# Shaping a small helical binder against an Hpt domain

A protein surface that mixes oily and charged side chains poses a double problem: a binder has to cover the hydrophobic ones while offering partners to any charges it takes away from water. The helical face of this target, an Hpt domain-containing protein from Micrococcaceae, is such a surface. All the structures and binding effects described here came from a prediction model, and none was measured at the bench.

Target sequence: MPEWGPARLEPAKIRRLAEDIENPTAALNFLGDFLSMLPGRITRILDTLAERDAKRAMDATLSLKITSAMTGAVEAESYCRRIESLIRCGAFEEATETAQVLHGIVTTLMVAGPSLLLDARSDLQGFEAQPSRQEPAV

Starting binder, 79 residues: MDLKEEIKYFIRKFRKLFDYDGADEIIDELYEKAKSPEDLLEGFKKLLKKFGKINEKNRVIAAALSNYLDDLVEEEFLR

The binder met the target with its first and fourth helices. Each trial made one change to the baseline, the best design up to that point, and was compared with it. Residues belong to the binder unless marked as the target's.

## Glu6 on helix 1 and the length of helix 4

The first trial put arginine in place of Glu6, on helix 1, and was predicted to be very damaging. The glutamate had formed a salt bridge with the target's Lys65, whereas the arginine found no lasting partner. Reversing the charge presumably turned an attraction into a repulsion.

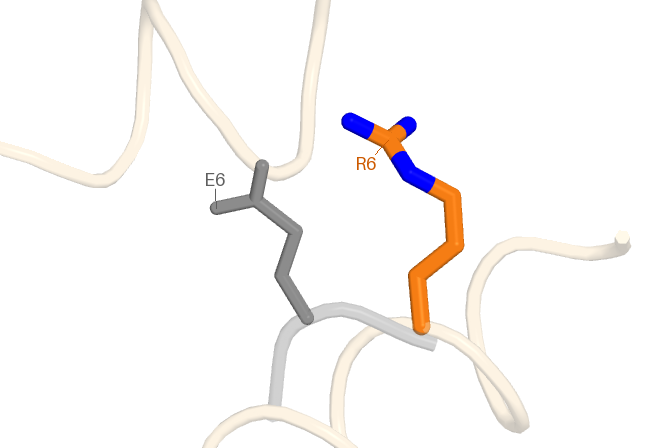
Arginine in place of Glu6, with the old binder laid onto the new pose, the old side chain gray and the new one orange; target residues, blue in these close-ups, are too distant to be drawn. Only one of the repeated predictions is pictured each time, with dashes for its possible hydrogen bonds; some don't hold up in repeat predictions, and the text doesn't count them.

With tyrosine in place of Val60, on helix 4, the design came out far behind in the prediction. Valine had nestled against the target's Leu17, Ile21 and Phe30. The model could not place the tyrosine variant reliably, so crowding by the larger ring was a plausible cause but not an observed one.

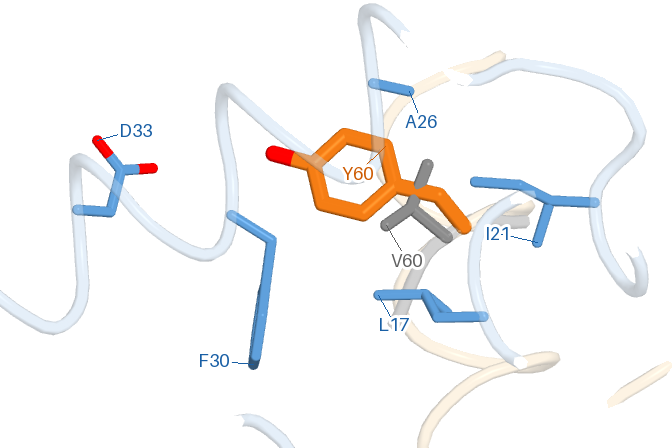
Tyrosine in place of Val60, with the target's Leu17, Ile21, Ala26, Phe30 and Asp33.

Next door, tyrosine in place of Arg59 made the design less likely to bind, by the model. Arginine had rested on the target's Ile21 and hydrogen-bonded to its backbone. Tyrosine kept the packing but gave up the hydrogen bond and the positive charge, and a new contact between Ile61 and the target's Phe30 did not compensate.

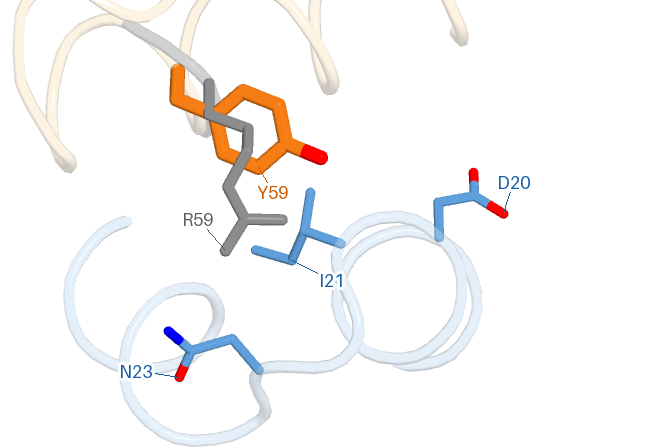
Tyrosine in place of Arg59, with the target's Asp20, Ile21 and Asn23.

Further along helix 4, glutamate in place of Asn67 was predicted to be severely damaging. The neutral amide had hydrogen-bonded to the target's Arg16 and Asp20, bridging residues of opposite charge. No trustworthy complex emerged for the variant, but a carboxylate cannot donate hydrogen bonds and may have repelled the aspartate.

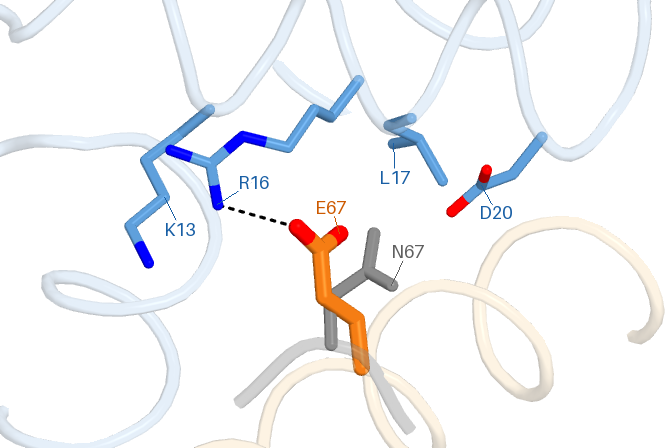
Glutamate in place of Asn67, with the target's Lys13, Arg16, Leu17 and Asp20.

Valine in place of Arg59 came out behind in the prediction. The short side chain only grazed the target's Ile21 and could not hydrogen-bond to its backbone. Met1 gained contact with the target's Arg88, and Ile61 with the target's Phe30, yet these apparently did not replace what a long, basic side chain had offered.

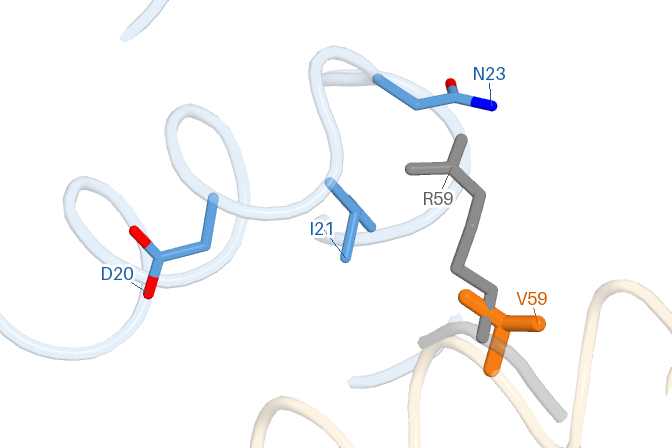
Valine in place of Arg59, with the target's Asp20, Ile21 and Asn23.

Tryptophan in place of Ala64 left the design much less likely to bind, by the model. The alanine's methyl group had sat against the target's Leu17, Phe30 and Met70. The variant's placement was uncertain, but where so small a group already reaches the target, an indole ring probably has no room.

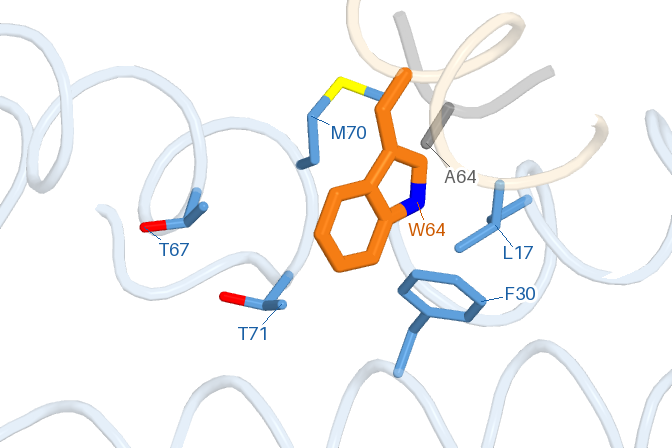
Tryptophan in place of Ala64, with the target's Leu17, Phe30, Thr67, Met70 and Thr71.

Lysine in place of Arg59 was predicted to be advantageous and became the new baseline. The contacts did not explain this, since lysine lost the hydrogen bond to the backbone of the target's Ile21 and only brushed that residue. That bond was evidently dispensable. Unlike tyrosine and valine, lysine preserved the positive charge, which may suit the target's nearby Asp20.

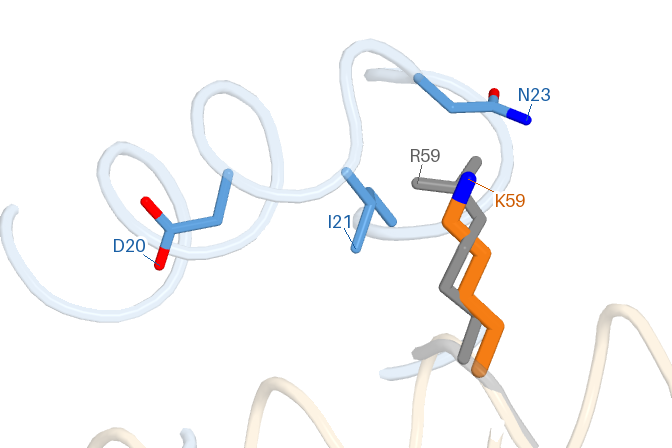
Lysine in place of Arg59, with the target's Asp20, Ile21 and Asn23.

Alanine in place of Asp71, also on helix 4, fell far behind in the prediction. The aspartate had made salt bridges with the target's Lys13 and Arg16, while alanine scarcely reached the lysine. The likely cost was the loss of a counter-charge for this basic patch.

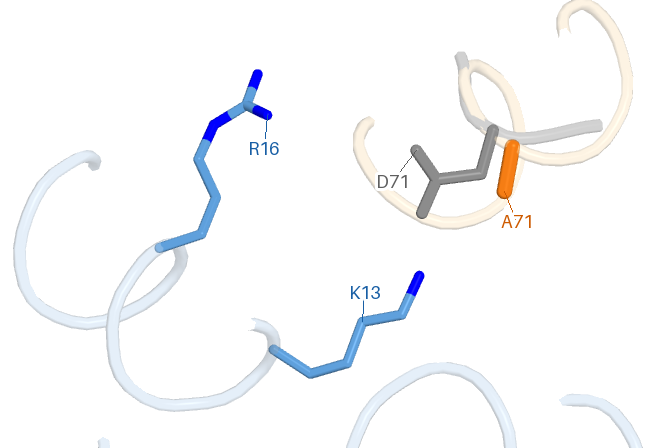
Alanine in place of Asp71, with the target's Lys13 and Arg16.

Histidine in place of Ala64 was predicted to be very damaging. As with tryptophan, the model settled on no reliable arrangement. Histidine is smaller than tryptophan but still far larger than alanine, and it is polar, so both results fitted a tight, oily space beside the target's Leu17, Phe30 and Met70.

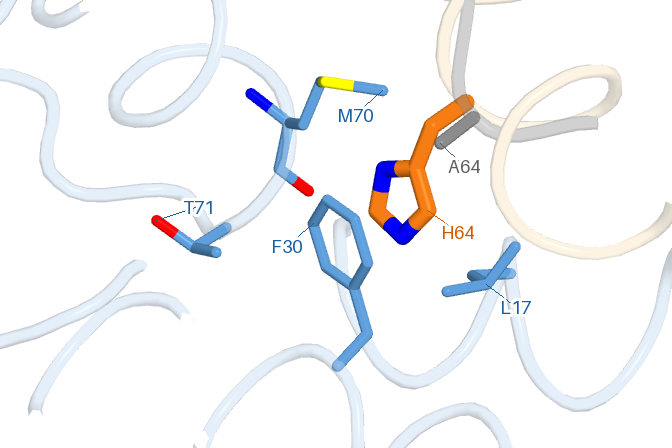
Histidine in place of Ala64, with the target's Leu17, Phe30, Met70 and Thr71.

## Along helix 1

With lysine in place of Glu6, the design was less likely to bind, by the model. The salt bridge to the target's Lys65 again disappeared with nothing stable replacing it, and the binder's Lys13 stopped packing against the target's Ser63. Both basic replacements had now lost ground, suggesting that this position needed its negative charge.

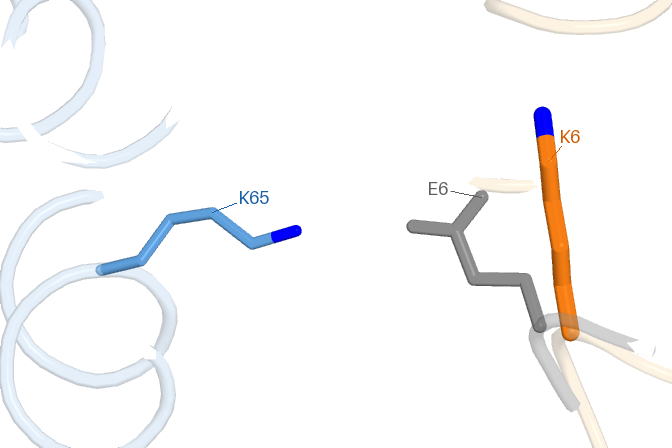
Lysine in place of Glu6, with the target's Lys65.

Leucine in place of Phe10 came out ahead in the prediction and joined Lys59 in the baseline. Phenylalanine had lain against the target's Ile66, and leucine touched it more lightly. Added contact therefore could not account for the gain. A smaller hydrophobic group may have let the helix settle more comfortably.

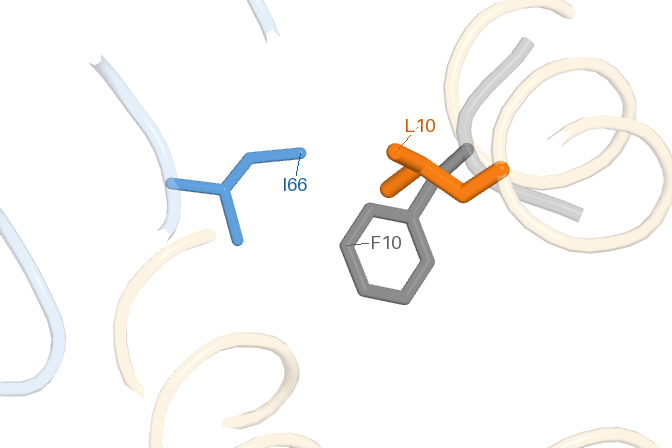
Leucine in place of Phe10, with the target's Ile66.

Glutamine in place of the binder's Leu17 was predicted to be tolerated, with about the same result as the baseline, and was not kept. Neither side chain held a persistent contact with the target, which may be why polarity mattered little here. The binder's Lys13 lost its hydrogen bond to the target's Ser63 at no apparent cost.

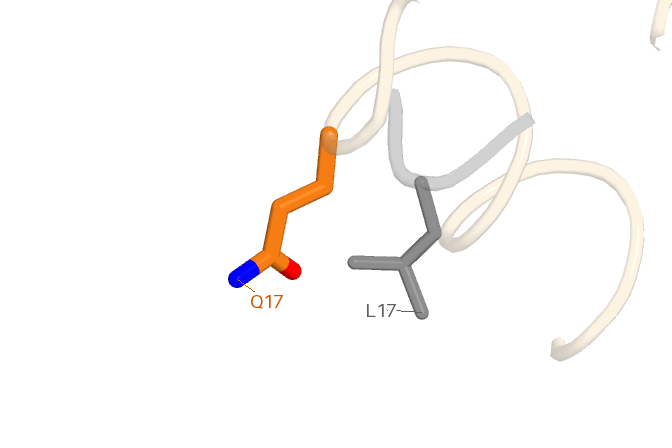
Glutamine in place of the binder's Leu17, with the old binder laid onto the new pose and no target residue near enough to draw.

## Side chains facing the target's Ile21, Asp59 and Met70

Glutamate in place of Lys59 came out behind in the prediction. It leaned on the target's Ile21 as lysine had, and Glu56 and Val60 even gained contact with the target's Ala26. With the packing preserved, the reversed charge was the likeliest cause.

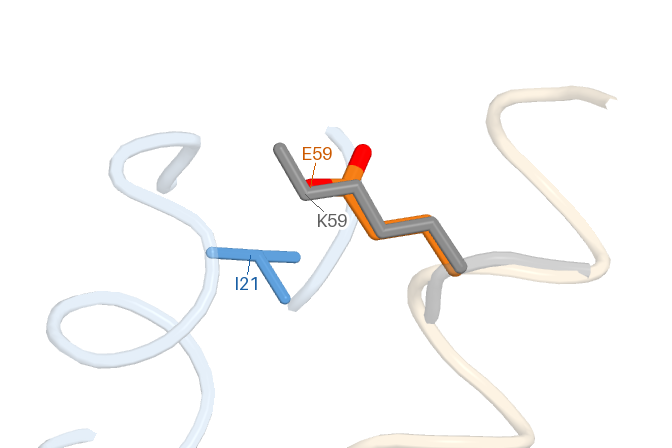
Glutamate in place of Lys59, with the target's Ile21.

On helix 1, isoleucine in place of the binder's Lys13 was predicted to be damaging. Lysine had formed a salt bridge with the target's Asp59 and hydrogen bonds to that residue's backbone and to the target's Ser63, although it also lay near the target's like-charged Arg44. Isoleucine retained only the packing against the target's Leu62 and Ile66. Arg12 took over the bridge to the aspartate, while Asp70 lost its own to the target's Arg16. Lysine's pairing of a greasy stem with a charged tip seemed the better match.

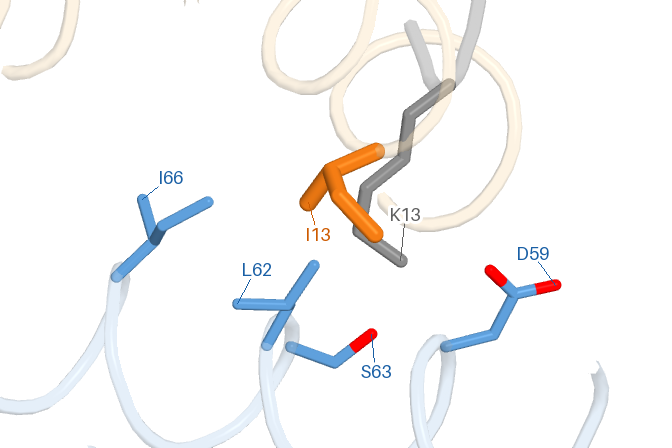
Isoleucine in place of the binder's Lys13, with the target's Asp59, Leu62, Ser63 and Ile66.

Lysine in place of Leu65, on helix 4, made the design far less likely to bind, by the model. Both side chains lay against the target's Met70, and the binder's Lys13 lost a hydrogen bond to the target's Ser63 that had already proved expendable. The contacts alone thus explained little, but bringing a charge into a hydrophobic patch would be expected to be costly.

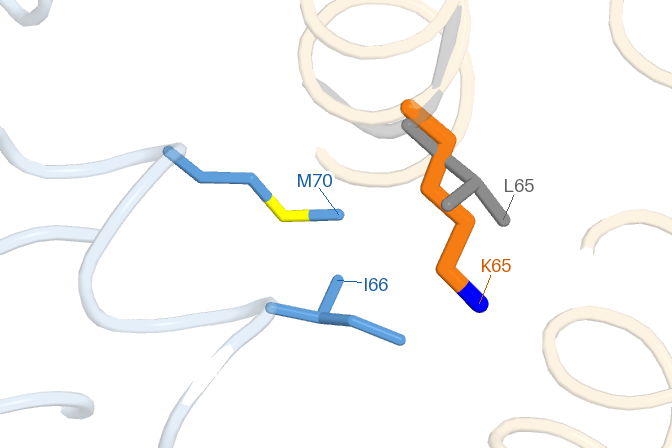
Lysine in place of Leu65, with the target's Ile66 and Met70.

Tyrosine in place of Lys59 finished behind the baseline in the prediction. The ring rested on the target's Ile21, and Ile61 again reached the target's Phe30, but Glu75 lost its salt bridge to the target's Arg81. Every replacement at position 59 that lacked a positive charge had fared worse than the basic residue it displaced.

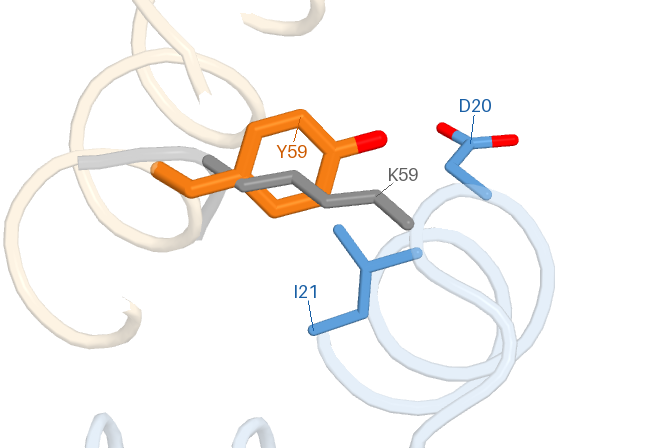
Tyrosine in place of Lys59, with the target's Asp20 and Ile21.

## The hydrophobic patch and its surroundings

Tryptophan in place of Val60 was predicted to be highly damaging. It still touched the target's Ile21 and Phe30, but no longer the target's Leu17. Meanwhile Ala64 parted from the target's Phe30, and Tyr68 from the target's Met70. A bulky ring seemed to prop helix 4 away from the surface, which would also fit the earlier tyrosine result.

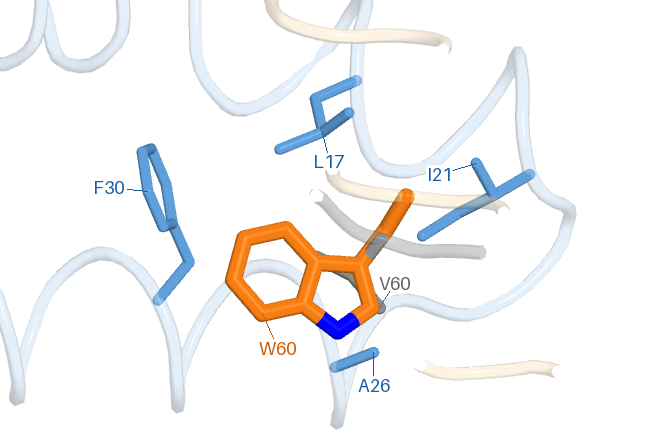
Tryptophan in place of Val60, with the target's Leu17, Ile21, Ala26 and Phe30.

Alanine in place of Asp71, tried again now that the baseline carried Leu10, came out behind in the prediction, though less sharply than before. The salt bridges to the target's Lys13 and Arg16 again gave way to a faint touch on the lysine, and Glu6 drew close to the target's like-charged Glu84. The acid appeared to matter in both backgrounds.

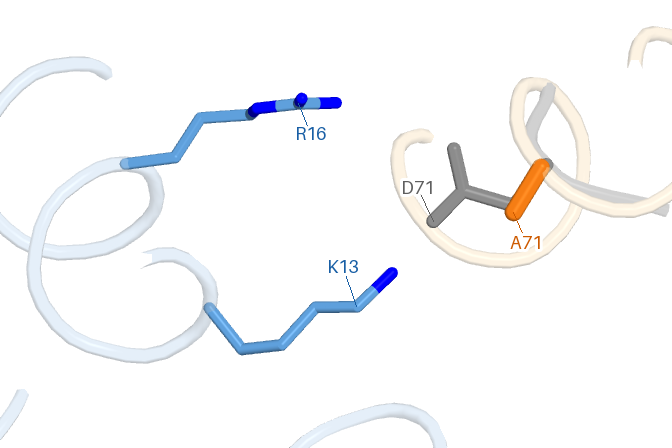
Alanine in place of Asp71, with the target's Lys13 and Arg16.

With valine in place of Phe14, on helix 1, the design was more likely to bind, by the model, and the change was kept. Phenylalanine had touched the target's Ile66, whereas valine made no lasting contact. Backbone hydrogen bonds appeared between Met1 and the target's Glu84, and between Asn67 and the target's Arg16. That arginine lost its earlier hydrogen bond with Asn67 and its salt bridge with Asp70, and the binder's Lys13 let go of the target's Ser63. This mixed exchange gave no clear reason for the gain, though removing bulk may again have eased the fit.

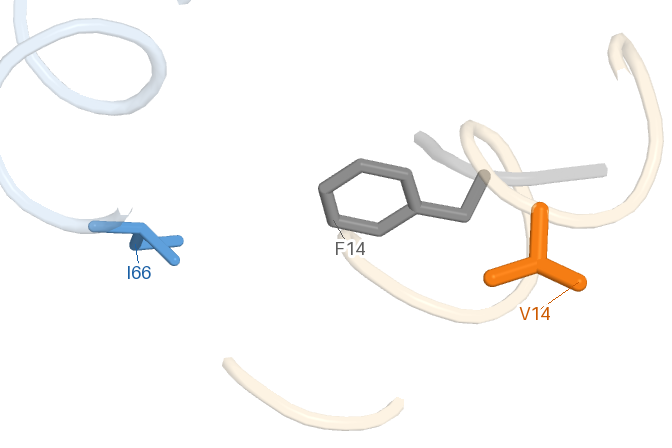
Valine in place of Phe14, with the target's Ile66.

## What the target asks of a binder

The best design carried Leu10, Val14 and Lys59. It came out far ahead of the starting binder in the prediction, with a confidently modelled interface.

Final sequence: MDLKEEIKYLIRKVRKLFDYDGADEIIDELYEKAKSPEDLLEGFKKLLKKFGKINEKNKVIAAALSNYLDDLVEEEFLR

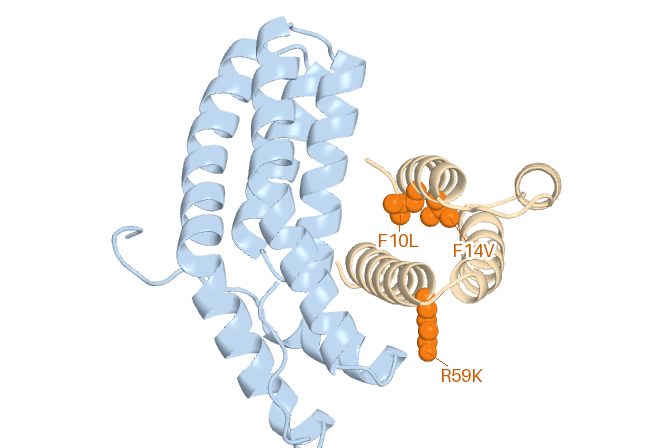
The whole final complex, with the target pale blue, the binder pale orange and the side chains that differ from the start as orange spheres.

The predictions favored a compact hydrophobic center on helix 4: valine at 60 and alanine at 64 against the target's Leu17 and Phe30, and leucine at 65 against the target's Met70. Tyr68 and Tyr9 extended the packing over the target's Ile66, although neither was varied. On helix 1, the smaller aliphatic residues leucine at 10 and valine at 14 were preferred to phenylalanine.

Around that center, the model favored complementary polar groups: acids at 6 and 71, facing the target's Lys65 and its Lys13–Arg16 patch, lysine at 13 for the target's Asp59, and a neutral amide at 67 between the target's Arg16 and Asp20. At 59, beside the target's Ile21, a basic residue did best, with lysine ahead of arginine. The changes to avoid, by these predictions, were rings at 60 or 64, a positive charge at 6 or 65, an acid at 59 or 67, and loss of the charge at 13, 59 or 71.